Tuning a nanobody against an Arm DNA-binding domain

The starting design is a nanobody set against the Arm DNA-binding domain-containing protein of an unclassified Algoriphagus, or possibly one domain of it. All structures and binding effects here are computed, not measured. Numbering runs sequentially along each chain, without an antibody scheme.

Target: MSSATELPLKMYRTKYVLKNPSKKTGIGKIAIEIYFSRDGKRERMYLPTGEEIPEKFWLNGVISKSYPQKGSLFRRLEEKLFELKQKLYQWEKELGFLTVDLIKTKLAE

Starting nanobody: QVQLQESGGGLVQAGGSLRLSCAASGSDFEISFMGWYRQAPGKQREFVAISGLSSRNYAGSVKGRFTISRDNAKNTVYLQMNSLEPEDTAVYYCNVVEQNVEYWGQGTQVTVSA

The predicted pose of the binder on its target:
């Protein structure tokens, strides 16, 4: 198979991360990480989703099959990430590039 | 690991139609997004279309001509391309997101002759 499998480069990447799990309950807050590299610099920002999950049901973005609310949580997260990706696409098209400051400005509008 | 199989590319005259398919296999989890990007010679990759479970969006240059759809039972996304123009000539890449992991297809060539 040829080298045609090389992936196209994107200016940014998104993923879910679990933040600040409570030592008492194990419950963490799910956020979307936006990571981008521009002009040799790397930047990250985190946007809250408003969703939570006990960390025992979370492995690097994978929701355990044993979590009772897996299906509904997955769908709510998917909706939030879809909306974000469409905004990022639109803003990158308008501005030619993205930065943490630009995204913060656009989200405040 | 998810494997992607793209098909449906080829050579077509301007005004013609093509339907691209991308089947995802080896998925252990529900797939969030399936979509299409393209890259013409000498240009950067550009977004074409994306489908979530119920939502869809398109690049402005293809709205009204291209339709994305997916068959969730088969983990397959389709791109119906109508009224093709020479400017649509590119390698089309399938993009699939399974939770936090993005997967990319090998690309399929679409060539639109005048």
């Amino acid at each position: 198979m040829s080298s045609a499998t090389e992936l196209p480069l994107k200016m940014y990447r998104t993923k879910y991360v679990l933040k600040n799990p409570s030592k008492k309950t194990g419950i963490g807050k799910i956020a979307i990480e936006i990571y981008f590299s521009r002009d040799g610099k790397r930047e990250r920002m985190y946007l809250p989703t408003g969703e939570e999950i006990p960390e025992k049901f979370w492995l690097n973005g994978v929701i355990s099959k044993s979590y009772p609310q897996k299906g509904s949580l997955f769908r709510r997260l998917e909706e939030k990430l879809f909306e974000l990706k469409q905004k990022l696409y639109q803003w990158e098209k308008e501005l030619g590039f993205l930065t943490v400051d630009l995204i913060k400005t656009k989200l405040a509008e | 690991q998810v494997q992607l199989q793209e098909s449906g590319g080829g050579l077509v005259q301007a005004g013609g139609s093509l339907r691209l398919s991308c089947a995802a296999s080896g998925s252990d989890f529900e797939i969030s997004f399936m979509g299409w990007y393209r890259q013409a010679p000498g240009k950067q990759r550009e977004f074409v279309a994306i489908s979530g479970l119920s939502s869809r969006n398109y690049a402005g240059s293809v709205k009204g001509r291209f339709t994305i759809s997916r068959d969730n039972a088969k983990n397959t996304v389709y791109l119906q391309m109508n009224s093709l123009e020479p400017e649509d000539t590119a390698v089309y890449y399938c993009n699939v997101v399974e939770q936090n992991v993005e997967y990319w297809g090998q690309g399929t060539q679409v060539t639109v002759s005048a």

The nanobody lies along a target helix. Its E30 meets target F74, L53 rests on target R75 and E78, and F33, I50 and S55 gather around target F82. In CDR3, Q99 covers target V62 and F74, N100 hydrogen-bonds to the backbone of target Y16, and E102 pairs with target K85. Framework residues Y37, R45 and W104 hold the target loop from P8 to K10.

Every mutation is in the nanobody, and each mutant is compared with the parent sequence, the best design up to that point.

Q: What do S32->R, I50->Q and N100->Q do together?

A: Predicted affinity falls, and the mutant has no reliable pose. In the parent, S32 skims target F74 and E78, I50 touches target F82, and N100 bonds to the target backbone. Glutamine's extra length might spoil that bond, but the three effects cannot be separated.

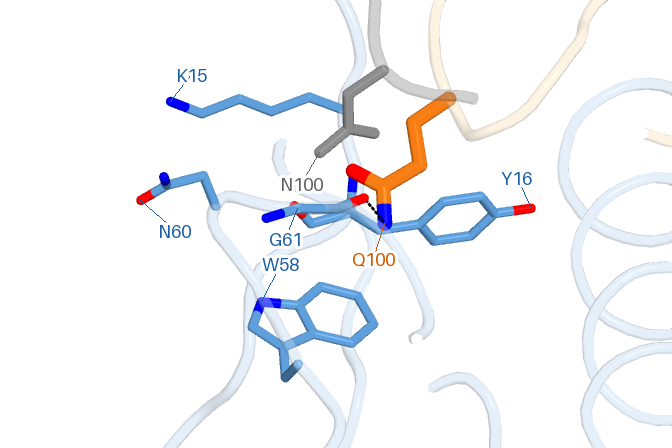
N100->Q by target K15, Y16, N60 and G61, with the old side chain gray, the new one orange and target residues blue. Only one of the repeated predictions is pictured each time, with dashes for its possible hydrogen bonds; the text follows the consensus of the predictions, so the two can differ.

Q: How does S51->E with R56->A fare in CDR2?

A: The mutant is predicted to bind more weakly, and its placement is uncertain. S51 has no lasting target contact and R56 only grazes target F82, so the contacts do not explain this.

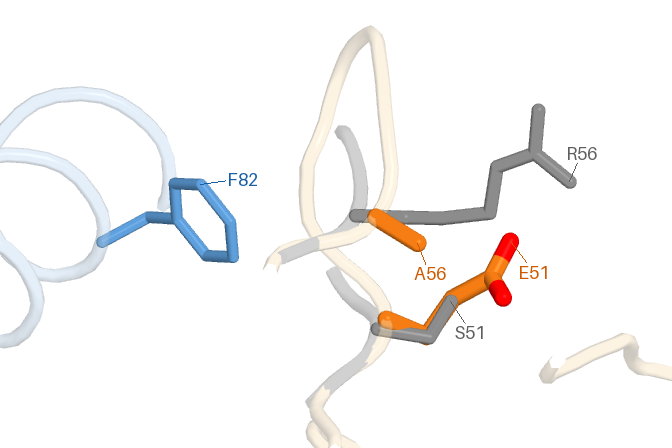
S51->E and R56->A overlaid on the parent's pose, with target F82.

Q: What about L53->E alone?

A: The modelled interaction gets weaker, with no dependable pose. Glutamate could in principle pair with target R75, but leucine also lies against target E78, where an acid would probably be repelled.

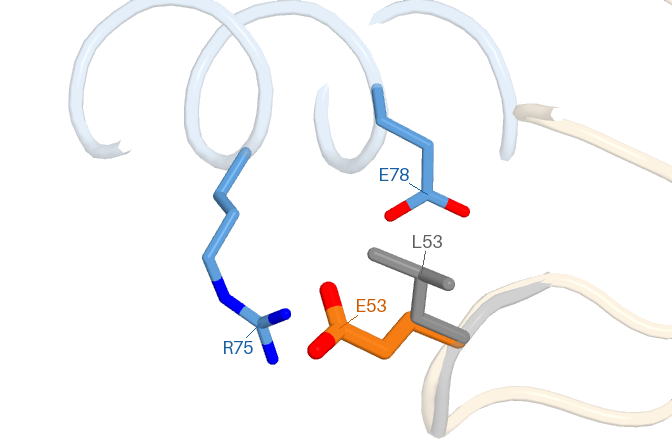
L53->E overlaid on the parent's pose, with target R75 and E78.

Q: What follows from S32->G, S55->R and N100->G?

A: Predicted affinity is about the same, and the parent sequence stays. R55 forms salt bridges with target E79 and E83, while G100 gives up the hydrogen bond to target Y16. Position 32 remains marginal. Gain and loss may cancel.

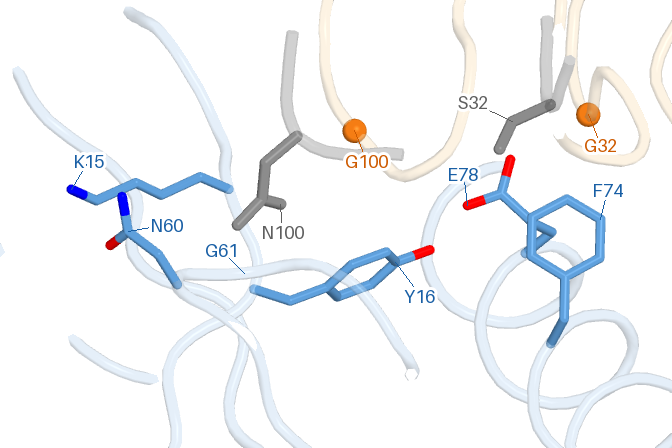
N100->G and S32->G with target K15, Y16, N60, G61, F74 and E78.

Q: How does G52->K compare?

A: It is expected to reduce affinity, and no pose is convincing. G52 sits just off target E78 and F82. Despite the nearby acid, there may be no room for lysine, or the loop may need glycine's flexibility.

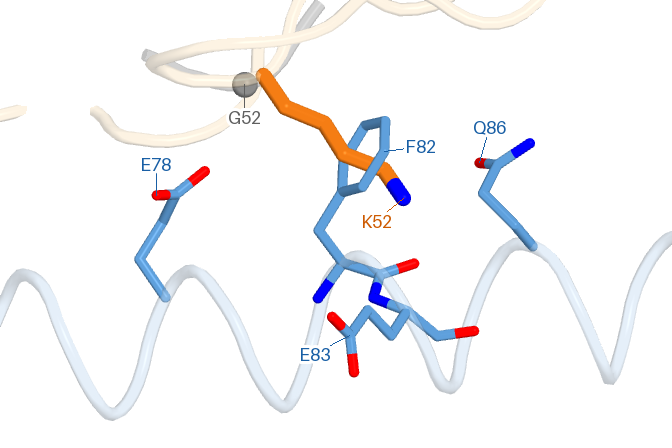
G52->K overlaid on the parent's pose, with target E78, F82, E83 and Q86.

Q: What does F29->L do in CDR1?

A: Predicted affinity rises, and L29 is carried forward. Both side chains rest on target V62, and the smaller leucine may fit more easily. The contacts offer no clear reason, since nanobody E102 also loses its salt bridge to target K85.

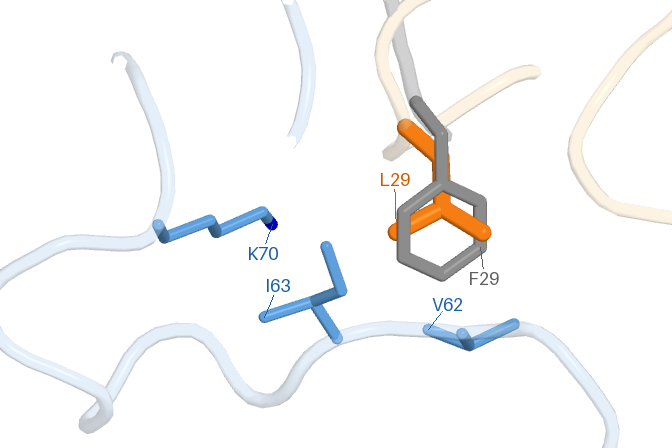
F29->L with target V62, I63 and K70.

Q: And F33->N?

A: The modelled interaction is essentially unchanged, so F33 stays. Asparagine hardly reaches target E78, L81, F82 and K85, which the ring covered, while nanobody E30 gains a salt bridge to target K70. Either that compensates or the ring contributes less than it seems to.

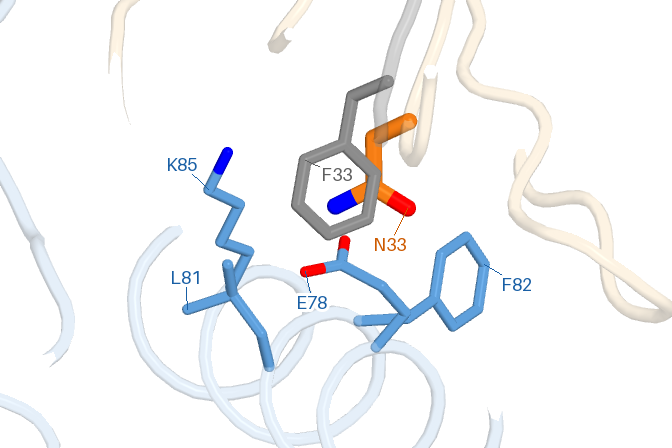
F33->N with target E78, L81, F82 and K85.

Q: What comes of Q99->G in CDR3?

A: This mutant is predicted to bind more tightly and becomes the parent sequence. Glycine surrenders most of the contact with target V62, but neighbouring N100 now touches and hydrogen-bonds to target N60. Removing a side chain plausibly lets CDR3 settle closer.

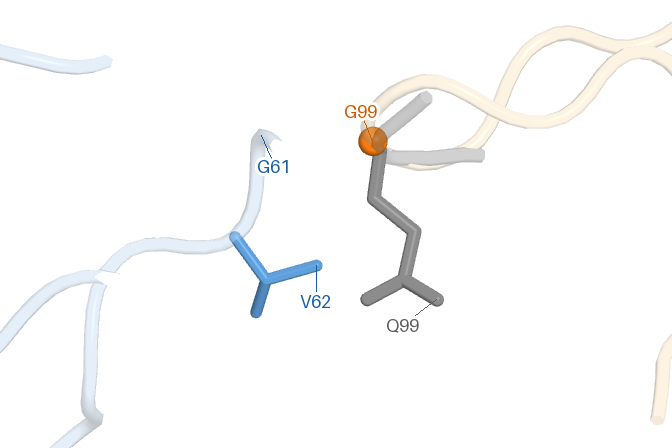
Q99->G with target G61 and V62.

Q: How do F33->W, I50->D and N100->Q combine?

A: Predicted affinity falls sharply, leaving no trustworthy pose. The mutations enlarge a ring already against the target helix, put a charge beside target F82, and lengthen the side chain bonded to target Y16 and N60. Any of these could be responsible.

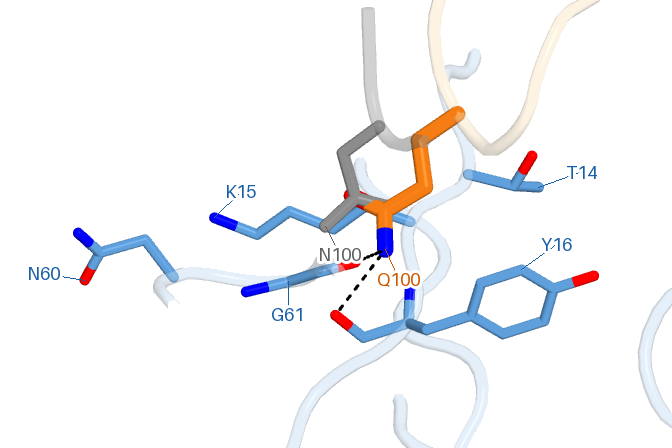
N100->Q with target T14, K15, Y16, N60 and G61.

Q: What is the effect of S32->A with Y58->V?

A: The pair is expected to enhance affinity, and both are kept. A32 skims target F74 and E78 as serine did, and neither residue at 58 makes steady target contact. The interface does not reveal why this helps.

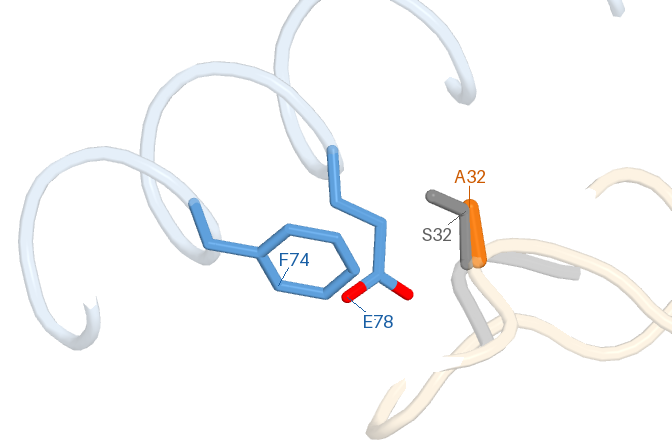
S32->A with target F74 and E78.

Q: What happens with A32->G, I50->G and S54->D?

A: The modelled interaction gets stronger, and all three enter the parent sequence. D54 forms a salt bridge with target R75, though it also lies near the like charge of target E79. G50 largely releases target F82, and G32 stays peripheral. Nanobody D28 and E30 now pair with target K65 and K70, while L29 leaves target V62 and F33 leaves target E78 and L81. The nanobody seems to trade packing for charge pairs, though this mutant cannot apportion the credit.

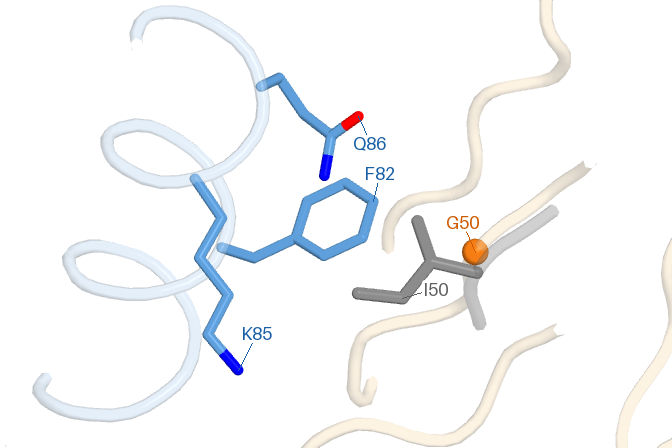
I50->G with target F82, K85 and Q86.

Q: How does F33->W behave by itself?

A: It is predicted to bind far more weakly, and its pose is unresolved. F33 lies against target F82. Since the smaller asparagine was tolerated earlier, tryptophan is probably too bulky.

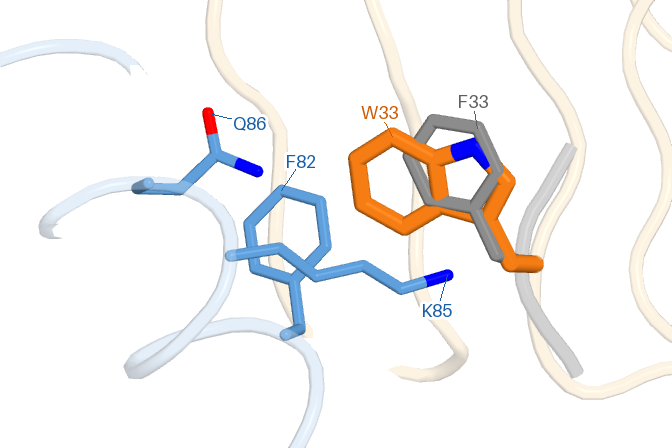
F33->W overlaid on the parent's pose, with target F82, K85 and Q86.

Q: What does the reversion G50->I do?

A: Predicted affinity falls. Isoleucine regains target F82 and nanobody F33 picks up target L81 and K85, but the pose shifts and nanobody S55 loses its hydrogen bond to target E79. This isolates glycine as the favored residue here, perhaps because it lets CDR2 seat better against the helix.

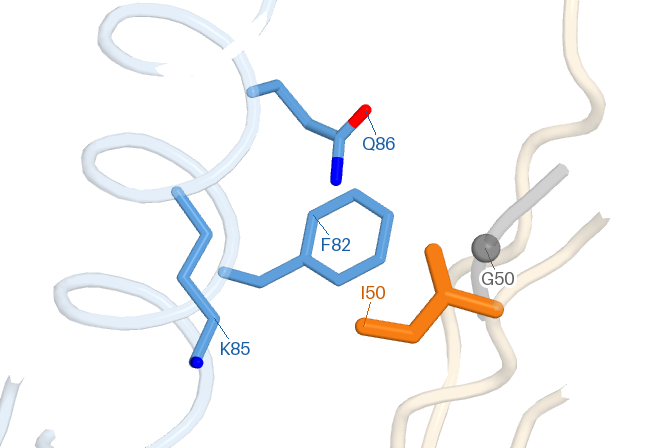
G50->I with target F82, K85 and Q86.

Q: How about L53->H?

A: The mutant is predicted to bind more weakly. Leucine spans target F74, R75 and E78. Histidine keeps R75 and makes a backbone hydrogen bond to E78, but loses F74. As with glutamate, a more polar side chain appears to suit this patch less well.

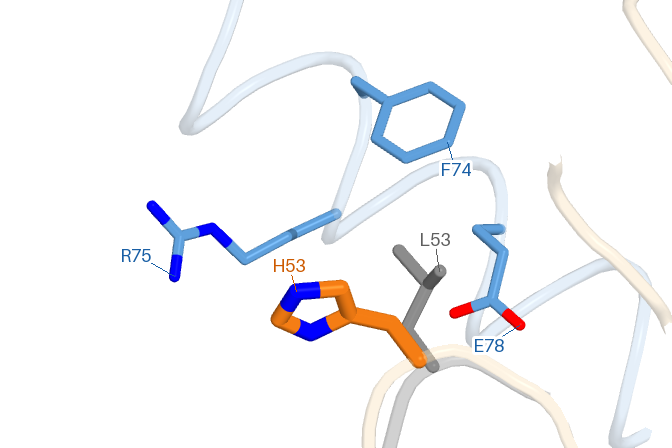
L53->H with target F74, R75 and E78.

Q: What does D54->E change?

A: Predicted affinity holds about level, and D54 is retained. Glutamate loses the salt bridge to target R75 but also escapes the like charge of target E79, and these may offset each other.

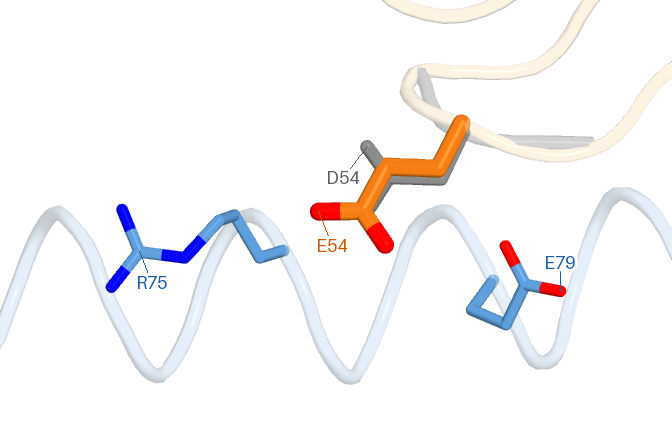
D54->E with target R75 and E79.

Q: What results from S55->R with G99->L?

A: The modelled interaction gets much weaker. R55 again bridges to target E79 and E83, and L99 presses against target V62, I63 and F74. However, nanobody N100 loses packing and a hydrogen bond with target N60. Either mutation may be at fault, and the added contacts do not make up for it.

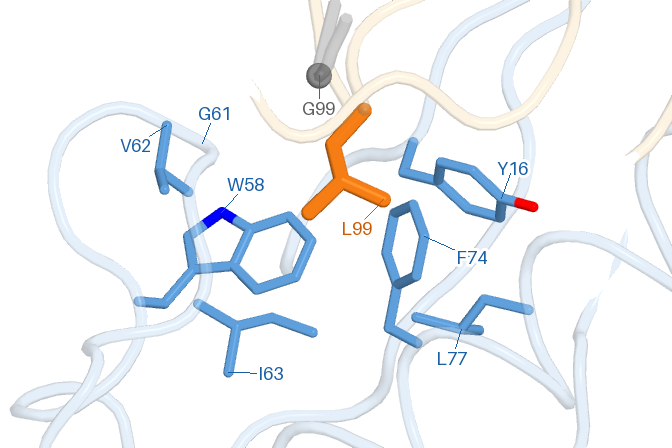
G99->L with target Y16, G61, V62, I63 and F74.

Q: How do G52->S, L53->Y and E102->L perform?

A: They are expected to reduce affinity greatly, and the mutant cannot be placed with confidence. CDR2 gains bulk beside target F74 and F82, and position 102 loses the charge that now pairs with target K10. No single cause stands out.

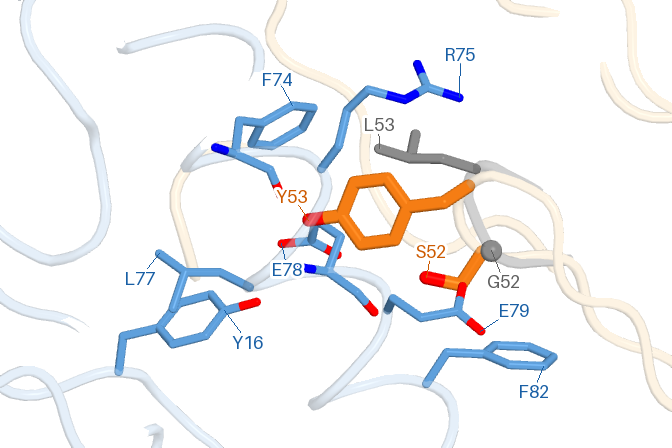
L53->Y and G52->S overlaid on the parent's pose, with target F74, R75, E78, E79 and F82.

Q: What does G99->L do on its own?

A: Predicted affinity falls steeply. Leucine only brushes target G61 and F74 here, while nanobody N100 loses its hydrogen bonds to target N60, and S55 its bond to target E79. Both glutamine and leucine at 99 thus seem to keep N100 from target N60, and leucine alone could account for the loss seen alongside R55.

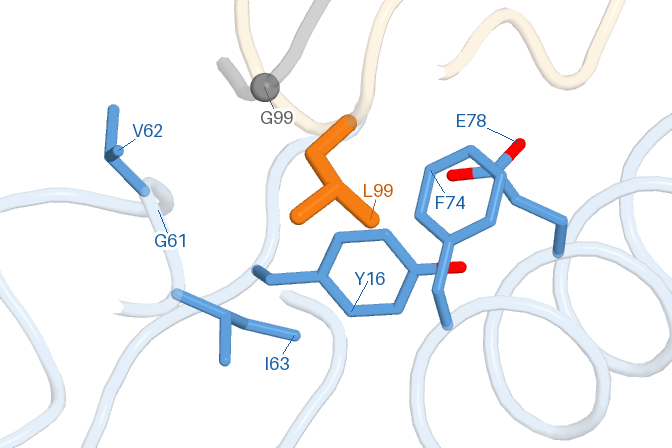
G99->L with target Y16, G61, V62, I63, F74 and E78.

Q: What about G50->I, L53->F and N100->G?

A: The mutant is predicted to bind much more weakly, in a shifted pose. I50 returns to target F82, F53 packs against target R75 alone, and G100 lacks the hydrogen bonds to target Y16 and N60. The reversion at 50 is unfavorable by itself, and the other two probably add to the loss.

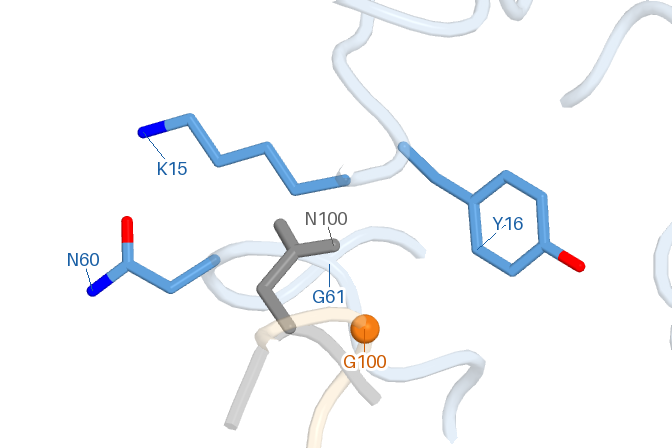
N100->G with target K15, Y16, N60 and G61.

The best design overall carries F29->L, S32->G, I50->G, S54->D, Y58->V and Q99->G. It is predicted to bind far more tightly than the start, with a confidently modelled interface.

Final nanobody: QVQLQESGGGLVQAGGSLRLSCAASGSDLEIGFMGWYRQAPGKQREFVAGSGLDSRNVAGSVKGRFTISRDNAKNTVYLQMNSLEPEDTAVYYCNVVEGNVEYWGQGTQVTVSA

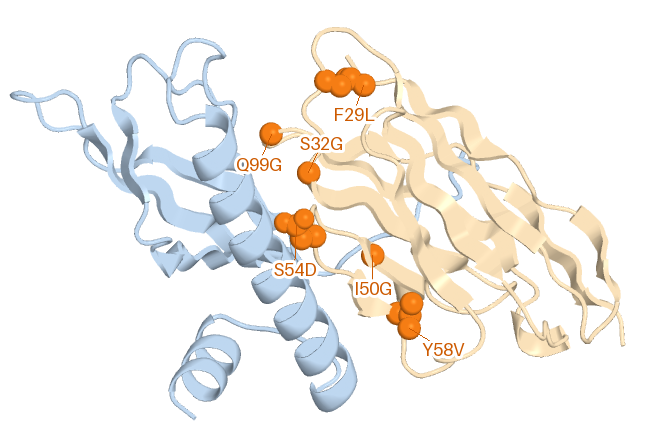
The final complex, with the target pale blue, the nanobody pale orange and side chains that differ from the start as orange spheres.

For this target, the predictions favor a close fit over added bulk. Nanobody position 53 does best with leucine across target F74, R75 and E78, and position 33 with nothing larger than phenylalanine against target F82. Glycine is favored at 50, 52 and 99, and leucine over phenylalanine at 29. Asparagine at 100 bonds to target Y16 and N60, although it is never varied alone.

Around these, the favored design sets acids at 28, 30, 54 and 102 against target K65, K70, R75 and K10, and polar S55 and N57 against target E79 and Q86. Its framework holds target P8 to K10 and Y89. The predictions argue against tryptophan at 33, lysine at 52, glutamate or histidine at 53, and filling positions 50 or 99 with a branched hydrophobic side chain.